Engineer: The target is a RimJ/RimL family protein N-acetyltransferase from Actinomycetes.

Target sequence: MPDLELDETTVLCGRGLVLRTWLPEDGDALLQACQDPEIQRWTTLPSPYLPEHAEMFLTVCALRWVQGLATFAVVDPDDTELLGSISFVGLPEEGVVEIGYWIAPQARGRGVATAAVRLISDWALDELGFNRVEWQAYVGNNTSRRVAERCGFTFEGMLRGRGYQRGKFHDIWIAGLLHDDPRPDVPDAV

Starting minibinder sequence: SFLTPEERKEKFLELLDELIELVADWKEEVEEHNDKKSPKARKMKKHIHEVFKEWEKYSRDFLI

The predicted pose of the binder on its target:
């Protein structure tokens, strides 16, 4: 995986979604989405989330792509509305990549997370040649766990005290999806 | 050694500025010679990777 060459112009289309790199014009929508208490609760993003945090994130996206950390905005194919974020998290290891995501509050309950996770996982396994895609979440994030299960991830356990968020340690759930695992069909996002 | 929050922010910004410059230099080298795999381009990218790993230690305080 040291030779993985990602292209930030990559676009993944399907299942009612477009996944593309972040653009400067996404800044206002990004800032607005990251005010959401549920996103703040389940991720390590800064809290309070300030305009400077959004500006910095947009600035570093190209750096992340260069380092093999695919970083996608999830957008509506018809009106380009920002629906969420999905990315590789942490530097990839030999044949293994972890994904992370959040869904904008107005985009919830529409199958967006499941469709986005399916798209990035299929791409990672089938196009990039990864053996394993990993998912992790803080214990109690049942919505995210259901998304992973619908996408065919196998639950593997709980890592005690492994997560760190805003000065506090948390238990983490972990699941994996292997290249040759069955991948259940998932509906298109609506 | 323990850094204060202000020292951590300063370090994050210093490494980010360095990364932006290193990536720009690497892109220029690749474009000028049309070769991402030359020994020079590879060495530059390896250095970017090392600085990026150091920068990542601070990124959780400031990024998604």
């Amino acid at each position: 995986m040291p030779d993985l060459e990602l292209d930030e112009t990559t676009v993944l289309c399907g299942r009612g979604l477009v996944l593309r790199t972040w653009l400067p014009e996404d800044g206002d929508a990004l800032l607005q989405a990251c005010q959401d208490p549920e996103i703040q609760r389940w991720t390590t993003l800064p809290s309070p989330y300030l305009p400077e945090h959004a500006e910095m994130f947009l600035t570093v996206c190209a750096l992340r792509w260069v380092q093999g950390l695919a970083t996608f905005a999830v957008v509506d194919p018809d009106d380009t509305e920002l629906l969420g974020s999905i990315s590789f998290v942490g530097l990839p290891e030999e044949g293994v990549v972890e994904i992370g995501y959040w869904i904008a509050p107005q985009a919830r309950g529409r199958g967006v997370a499941t469709a986005a996770v399916r798209l990035i996982s299929d791409w990672a396994l089938d196009e990039l040649g990864f053996n394993r895609v990993e998912w992790q979440a803080y214990v109690g994030n049942n919505t995210s766990r259901r998304v992973a299960e619908r996408c065919g991830f196998t639950f593997e356990g709980m890592l005690r005290g492994r997560g760190y968020q805003r000065g506090k340690f948390h238990d983490i759930w972990i699941a994996g999806l292997l290249h040759d695992d069955p991948r259940p069909d998932v509906p298109d996002a609506v | 050694s323990f850094l204060t929050p202000e020292e951590r922010k300063e370090k994050f910004l210093e490494l980010l500025d360095e990364l932006i410059e290193l990536v720009a230099d690497w892109k220029e080298e690749v474009e000028e010679h049309n070769d991402k795999k030359s020994p020079k381009a590879r060495k530059m990218k390896k250095h970017i990777h090392e600085v990026f790993k150091e920068w990542e230690k601070y990124s959780r305080d400031f990024l998604i």

Analyst: All structures and binding outcomes here are computed predictions, not measurements.

Engineer: Which direction does binding move with tryptophan in place of the binder's Phe52 and phenylalanine in place of Trp55?

Analyst: Upward, as modelled, so this becomes the baseline. On the binder's second helix, Trp52 keeps contact with target Leu63, Gln67, Leu69 and Leu91 and adds Val60 and Arg64, while position 55 still meets Val60. The larger ring plausibly covers this patch better, though neither mutation is tested alone.

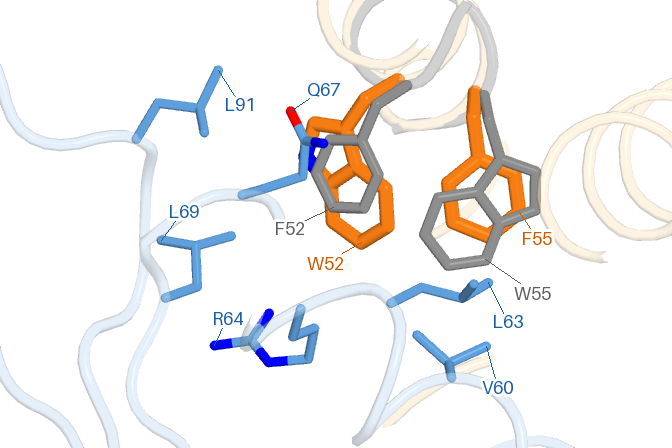
Tryptophan in place of Phe52 and phenylalanine in place of Trp55 (old gray, new orange), with target Val60, Leu63, Arg64 and Gln67 (blue). Only one of the repeated predictions is pictured each time, with dashes for its possible hydrogen bonds; some don't hold up in repeat predictions, and the text doesn't count them.

Engineer: With alanine in place of Leu16, methionine in place of Lys36 and aspartate in place of Glu56, does the binder retain less affinity than the baseline?

Analyst: Yes, less is predicted, and its placement is uncertain. Leu16, on the first helix, grazes target Val60 and Leu63 in the baseline. Alanine may remove useful nonpolar bulk, but the other mutations could contribute.

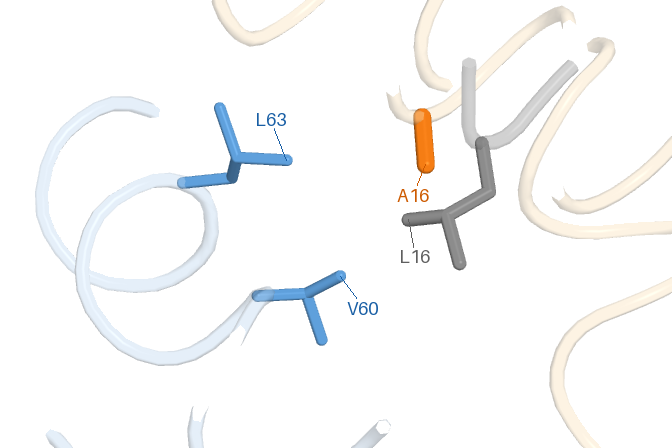
Alanine in place of Leu16, with target Val60 and Leu63.

Engineer: What's the verdict on asparagine in place of Leu16 and phenylalanine in place of Arg60?

Analyst: Unfavorable: far weaker predicted binding, with no reliable pose. Asparagine puts a polar group beside nonpolar target residues, and phenylalanine replaces a loop arginine resting on target Tyr164. Either could hurt.

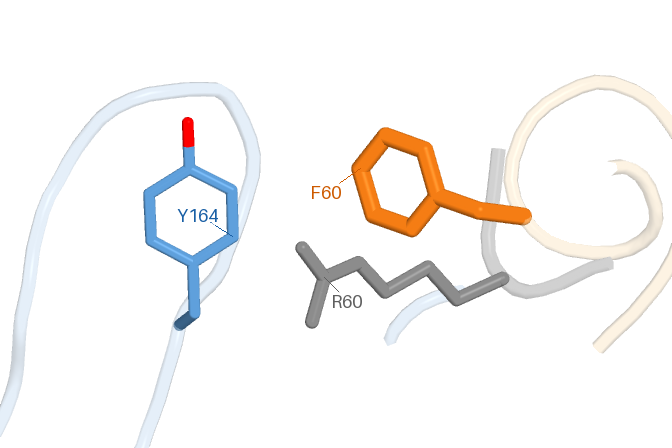
Phenylalanine in place of Arg60, with target Tyr164.

Engineer: Which way does binding move with methionine in place of Ile48 and tyrosine in place of Phe62?

Analyst: Nowhere; the prediction stays flat, so neither is kept. Both original residues only skim the target. Met48 now packs against target Val66, and Tyr62 against target His53 and Met56, without evident benefit.

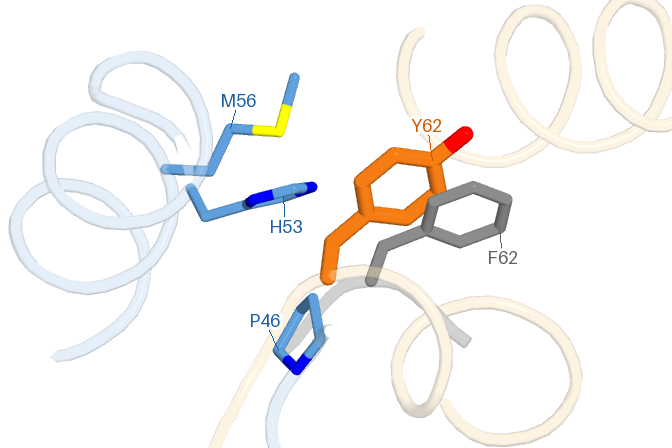
Tyrosine in place of Phe62, with target Pro46, His53 and Met56.

Engineer: Does the candidate with isoleucine in place of His49 and tryptophan in place of Ile64 retain less affinity?

Analyst: No, about the same is predicted, and the baseline stands. Position 49 loses its hydrogen bond to target Gln67, while position 64 trades target Leu45 for Arg64. That bond seems dispensable, or its loss is offset.

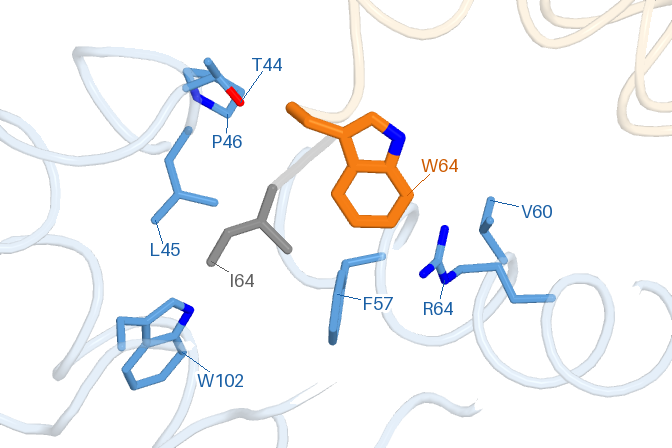
Tryptophan in place of Ile64, with target Leu45, Phe57 and Arg64.

Engineer: What's the verdict on glycine in place of Asn34, leucine in place of Phe62 and isoleucine in place of the binder's Leu63?

Analyst: Indifferent: no real predicted change, so none is adopted. Ile63 keeps target Met56 and Val60 and adds Phe57, but binder Ile64 loses target Leu45. Positions 34 and 62 make little or no contact.

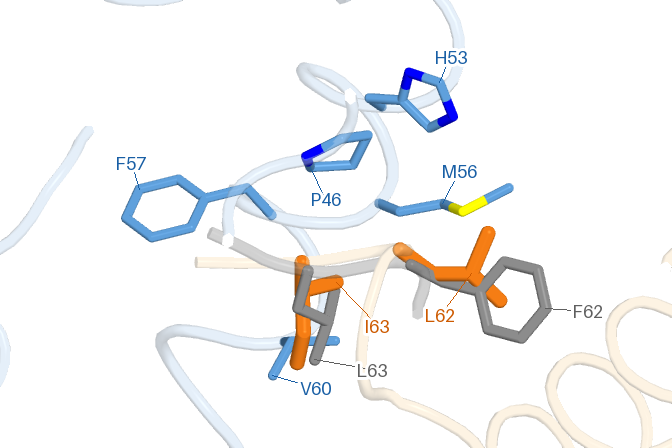
Isoleucine in place of Leu63 and leucine in place of Phe62, with target His53, Met56, Phe57 and Val60.

Engineer: Where does binding go with phenylalanine in place of Lys36 and valine in place of Ile48?

Analyst: It stays level in the model, leaving the baseline unchanged. Phe36, in a loop, lies against target Glu5, which lysine only brushes, but a nonpolar ring offers that acid no charge partner. Position 48 remains peripheral.

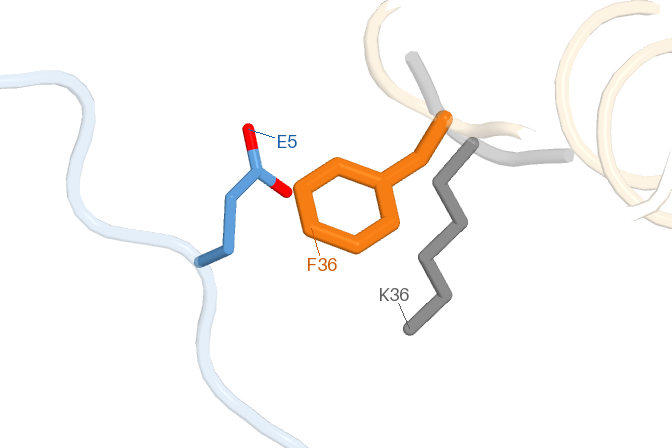
Phenylalanine in place of Lys36, with target Glu5.

Engineer: With lysine in place of Leu19 and arginine in place of Lys36, does the binder hold more affinity or less?

Analyst: Less, by prediction, and it has no dependable pose. Leu19 sits on the first helix, lightly touching target Leu63. A charge beside that nonpolar side chain is a plausible cause.

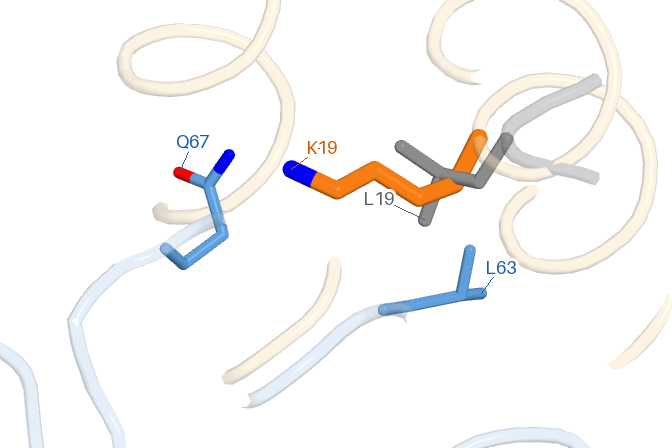
Lysine in place of Leu19, with target Leu63 and Gln67.

Engineer: What's the verdict on arginine in place of Lys36 with valine in place of Ile48?

Analyst: Indifferent: predicted binding is similar, so neither is kept. Arg36 turns a glancing contact with target Glu5 into a salt bridge, and position 48 still grazes target Gln67. Tolerance of arginine here points toward Lys19 as the previous candidate's problem.

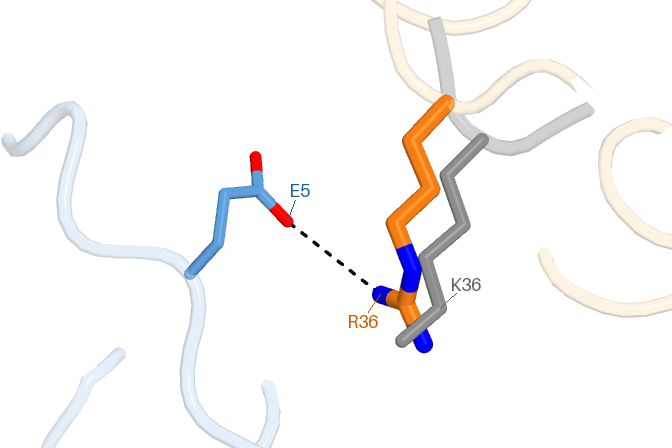
Arginine in place of Lys36, with target Glu5.

Engineer: Which direction does binding move with asparagine in place of Phe12, arginine in place of Val23 and methionine in place of Phe62?

Analyst: Nowhere much in the prediction; the baseline stays. Arg23 keeps target Leu63 and Val66, adds Ala62 and forms a salt bridge with Glu8. Meanwhile, position 12 loosens against target Met56 and binder Leu63 loses target Val60, so gains and losses may cancel.

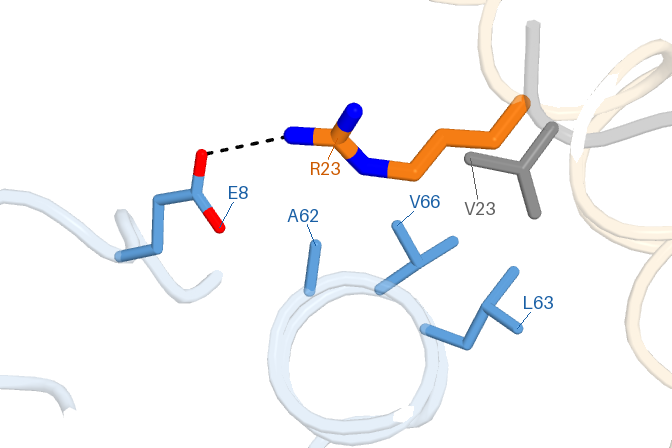
Arginine in place of Val23, with target Glu8, Ala62, Leu63 and Val66.

Engineer: Does the candidate with leucine in place of Lys27 and tyrosine in place of Trp52 retain less affinity?

Analyst: Yes, less is expected, and the pose is unresolved. Leucine cannot make Lys27's salt bridge with target Glu8, and the smaller, hydroxyl-bearing tyrosine may suit tryptophan's largely nonpolar patch poorly.

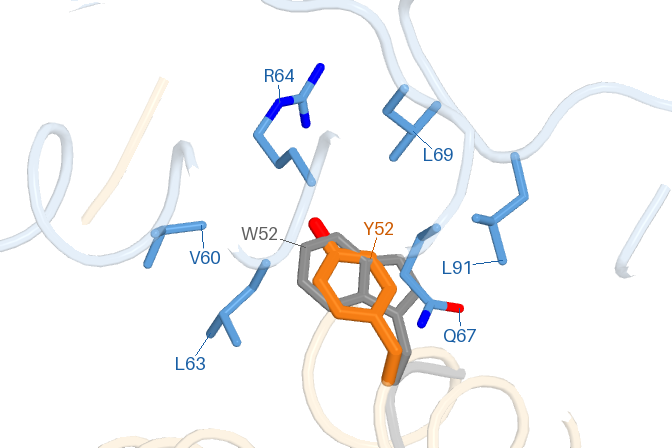
Tyrosine in place of Trp52, with target Val60, Leu63, Leu69 and Leu91.

Engineer: What's the verdict on glycine in place of Lys27, histidine in place of Lys37 and tyrosine in place of Ile64?

Analyst: Indifferent, as computed, so nothing carries forward. His37 gains a hydrogen bond to target Glu5, and Tyr64 exchanges nonpolar packing for hydrogen bonds with target Thr44 and Arg64. Lys27's salt bridge disappears without net cost, suggesting that Tyr52 is the previous candidate's larger liability.

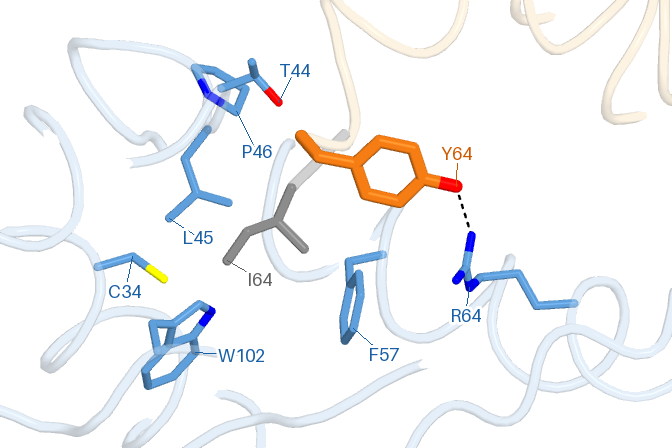
Tyrosine in place of Ile64, with target Thr44, Leu45, Phe57 and Arg64.

Engineer: Which way does binding move with arginine in place of Trp52 and alanine in place of Ile64?

Analyst: Sharply downward in the prediction, with no trustworthy pose. Replacing a broad aromatic face with a charge near target Arg64 and several leucines probably hurts. Alanine also removes bulk that meets target Leu45 and Phe57.

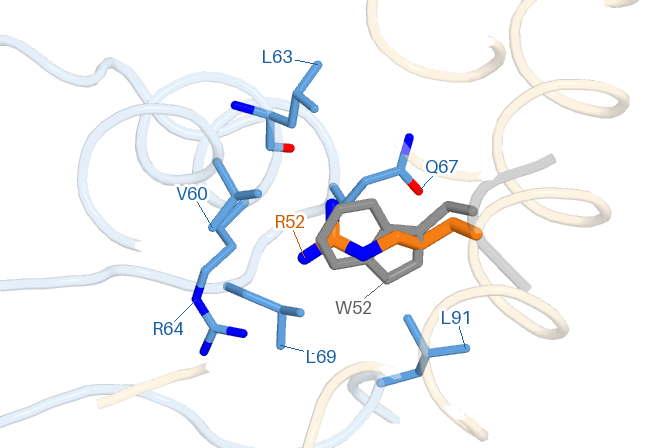
Arginine in place of Trp52, with target Leu63, Arg64, Leu69 and Leu91.

Engineer: With phenylalanine in place of both Trp52 and Leu63, does the binder hold more affinity or less?

Analyst: Less, the model predicts. Position 52 gives up target Val60 and Arg64, and position 63 leaves target Met56 and Val60 for Pro46. Both withdraw packing from the same target helix, which may explain the decline.

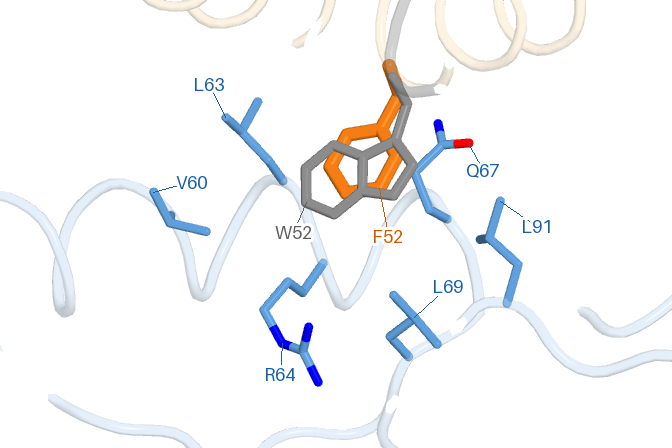
Phenylalanine in place of Trp52, with target Val60, Leu63, Arg64 and Gln67.

Engineer: What's the verdict on glycine in place of Asn34, leucine in place of Phe62 and aspartate in place of Ile64?

Analyst: Favorable: stronger predicted binding, and all three enter the baseline. The terminal residue trades packing against target Leu45 and Phe57 for a backbone hydrogen bond to Thr44, while contacts at 34 and 62 are unchanged. Aspartate may suit this chain end, but it is not isolated: the earlier candidate with Gly34 and Leu62 also carries Ile63, which could mask their benefit.

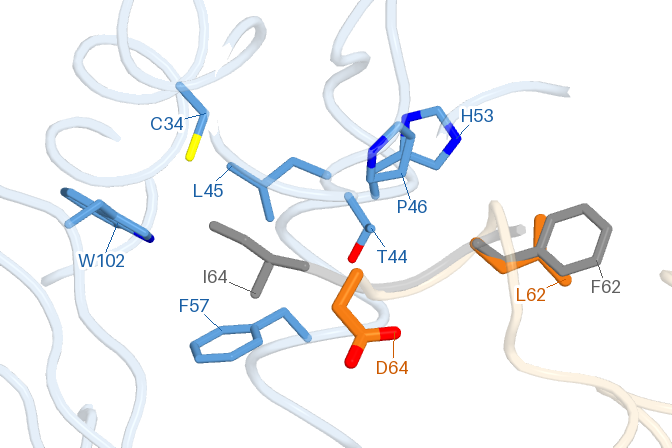
Aspartate in place of Ile64 and leucine in place of Phe62, with target Thr44, Leu45, His53 and Phe57.

Engineer: Where does binding go with alanine in place of Lys46 and methionine in place of Glu56?

Analyst: Upward, as predicted, so both second-helix mutations join the baseline. Glu56 skims target Leu69 and Leu91, whereas neither new residue touches the target consistently. The contacts don't explain this gain.

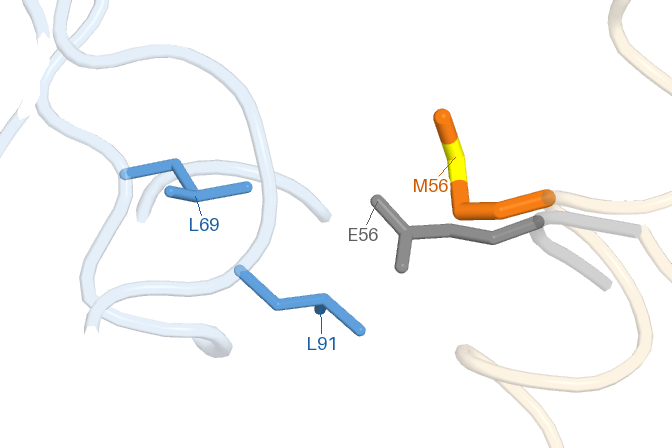
Methionine in place of Glu56, with target Leu69 and Leu91.

Engineer: With asparagine in place of Ser1, tyrosine in place of Lys36 and glycine in place of Asp61, does the binder retain less affinity?

Analyst: No, modelled affinity is about the same, and the baseline holds. Position 61 loses its hydrogen bond to target Tyr164, while Tyr36 settles against target Glu5 and Leu62 against target Met56, perhaps compensating.

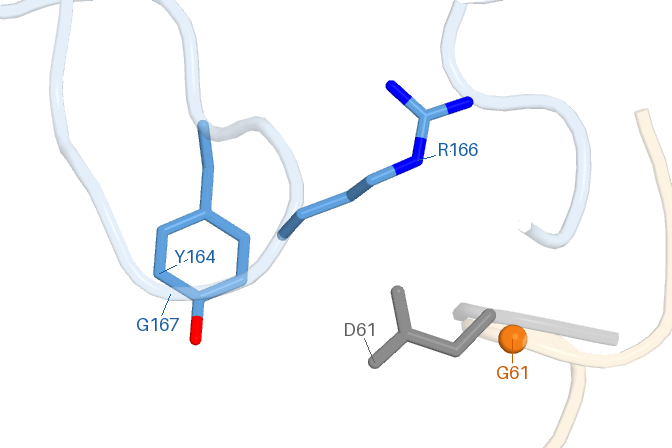
Glycine in place of Asp61, with target Tyr164 and Arg166.

Engineer: What's the verdict on valine in place of Ile48 and isoleucine in place of the binder's Leu63?

Analyst: Unfavorable: weaker predicted binding. Position 48 still brushes target Gln67, and position 63 still meets target Met56 and Val60, so the contacts offer no explanation. Each mutation appears in an earlier neutral candidate, suggesting that the surrounding sequence matters.

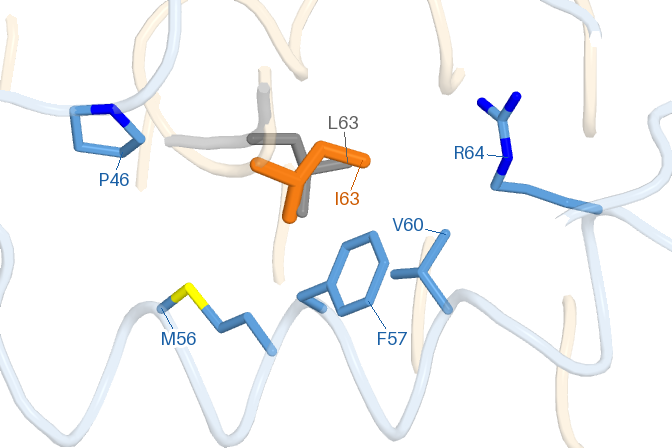
Isoleucine in place of Leu63, with target Met56, Phe57 and Val60.

Engineer: Which design is best overall?

Analyst: The one carrying Gly34, Ala46, Trp52, Phe55, Met56, Leu62 and Asp64. It is predicted to bind far better than the start, with a confidently modelled interface.

Its sequence: SFLTPEERKEKFLELLDELIELVADWKEEVEEHGDKKSPKARKMKAHIHEVWKEFMKYSRDLLD

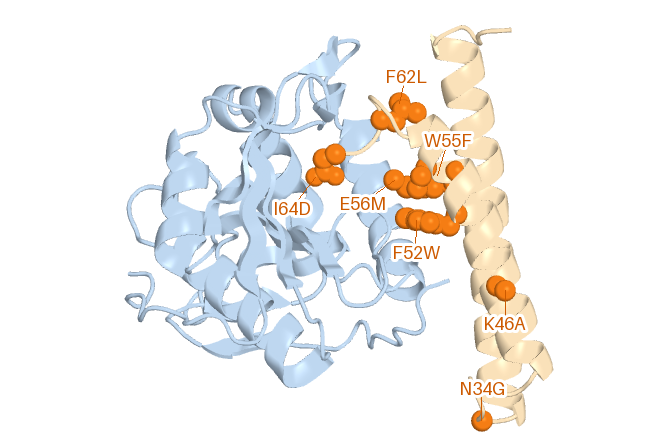
The final complex, with the target pale blue, the binder pale orange and the mutated side chains as orange spheres.

Engineer: What does this target want from a binder?

Analyst: The predictions favor nonpolar coverage of the target helix bearing Met56, Val60, Leu63 and Val66. The binder supplies it through tryptophan at 52, supported by Phe12, Leu16, Leu19, Val23, Trp26, Phe55 and its own Leu63. In the favored tail, Arg60 and Asp61 meet target Tyr164, and position 64 can be polar: in the final model, its aspartate touches target Leu45 and makes a backbone hydrogen bond to target Arg64.

Added salt bridges to target Glu5 or Glu8 bring no clear predicted gain. The predictions argue against shrinking Leu16 or making it polar, charging position 19, replacing Trp52 or putting phenylalanine at 63, though each warning rests on candidates with several mutations.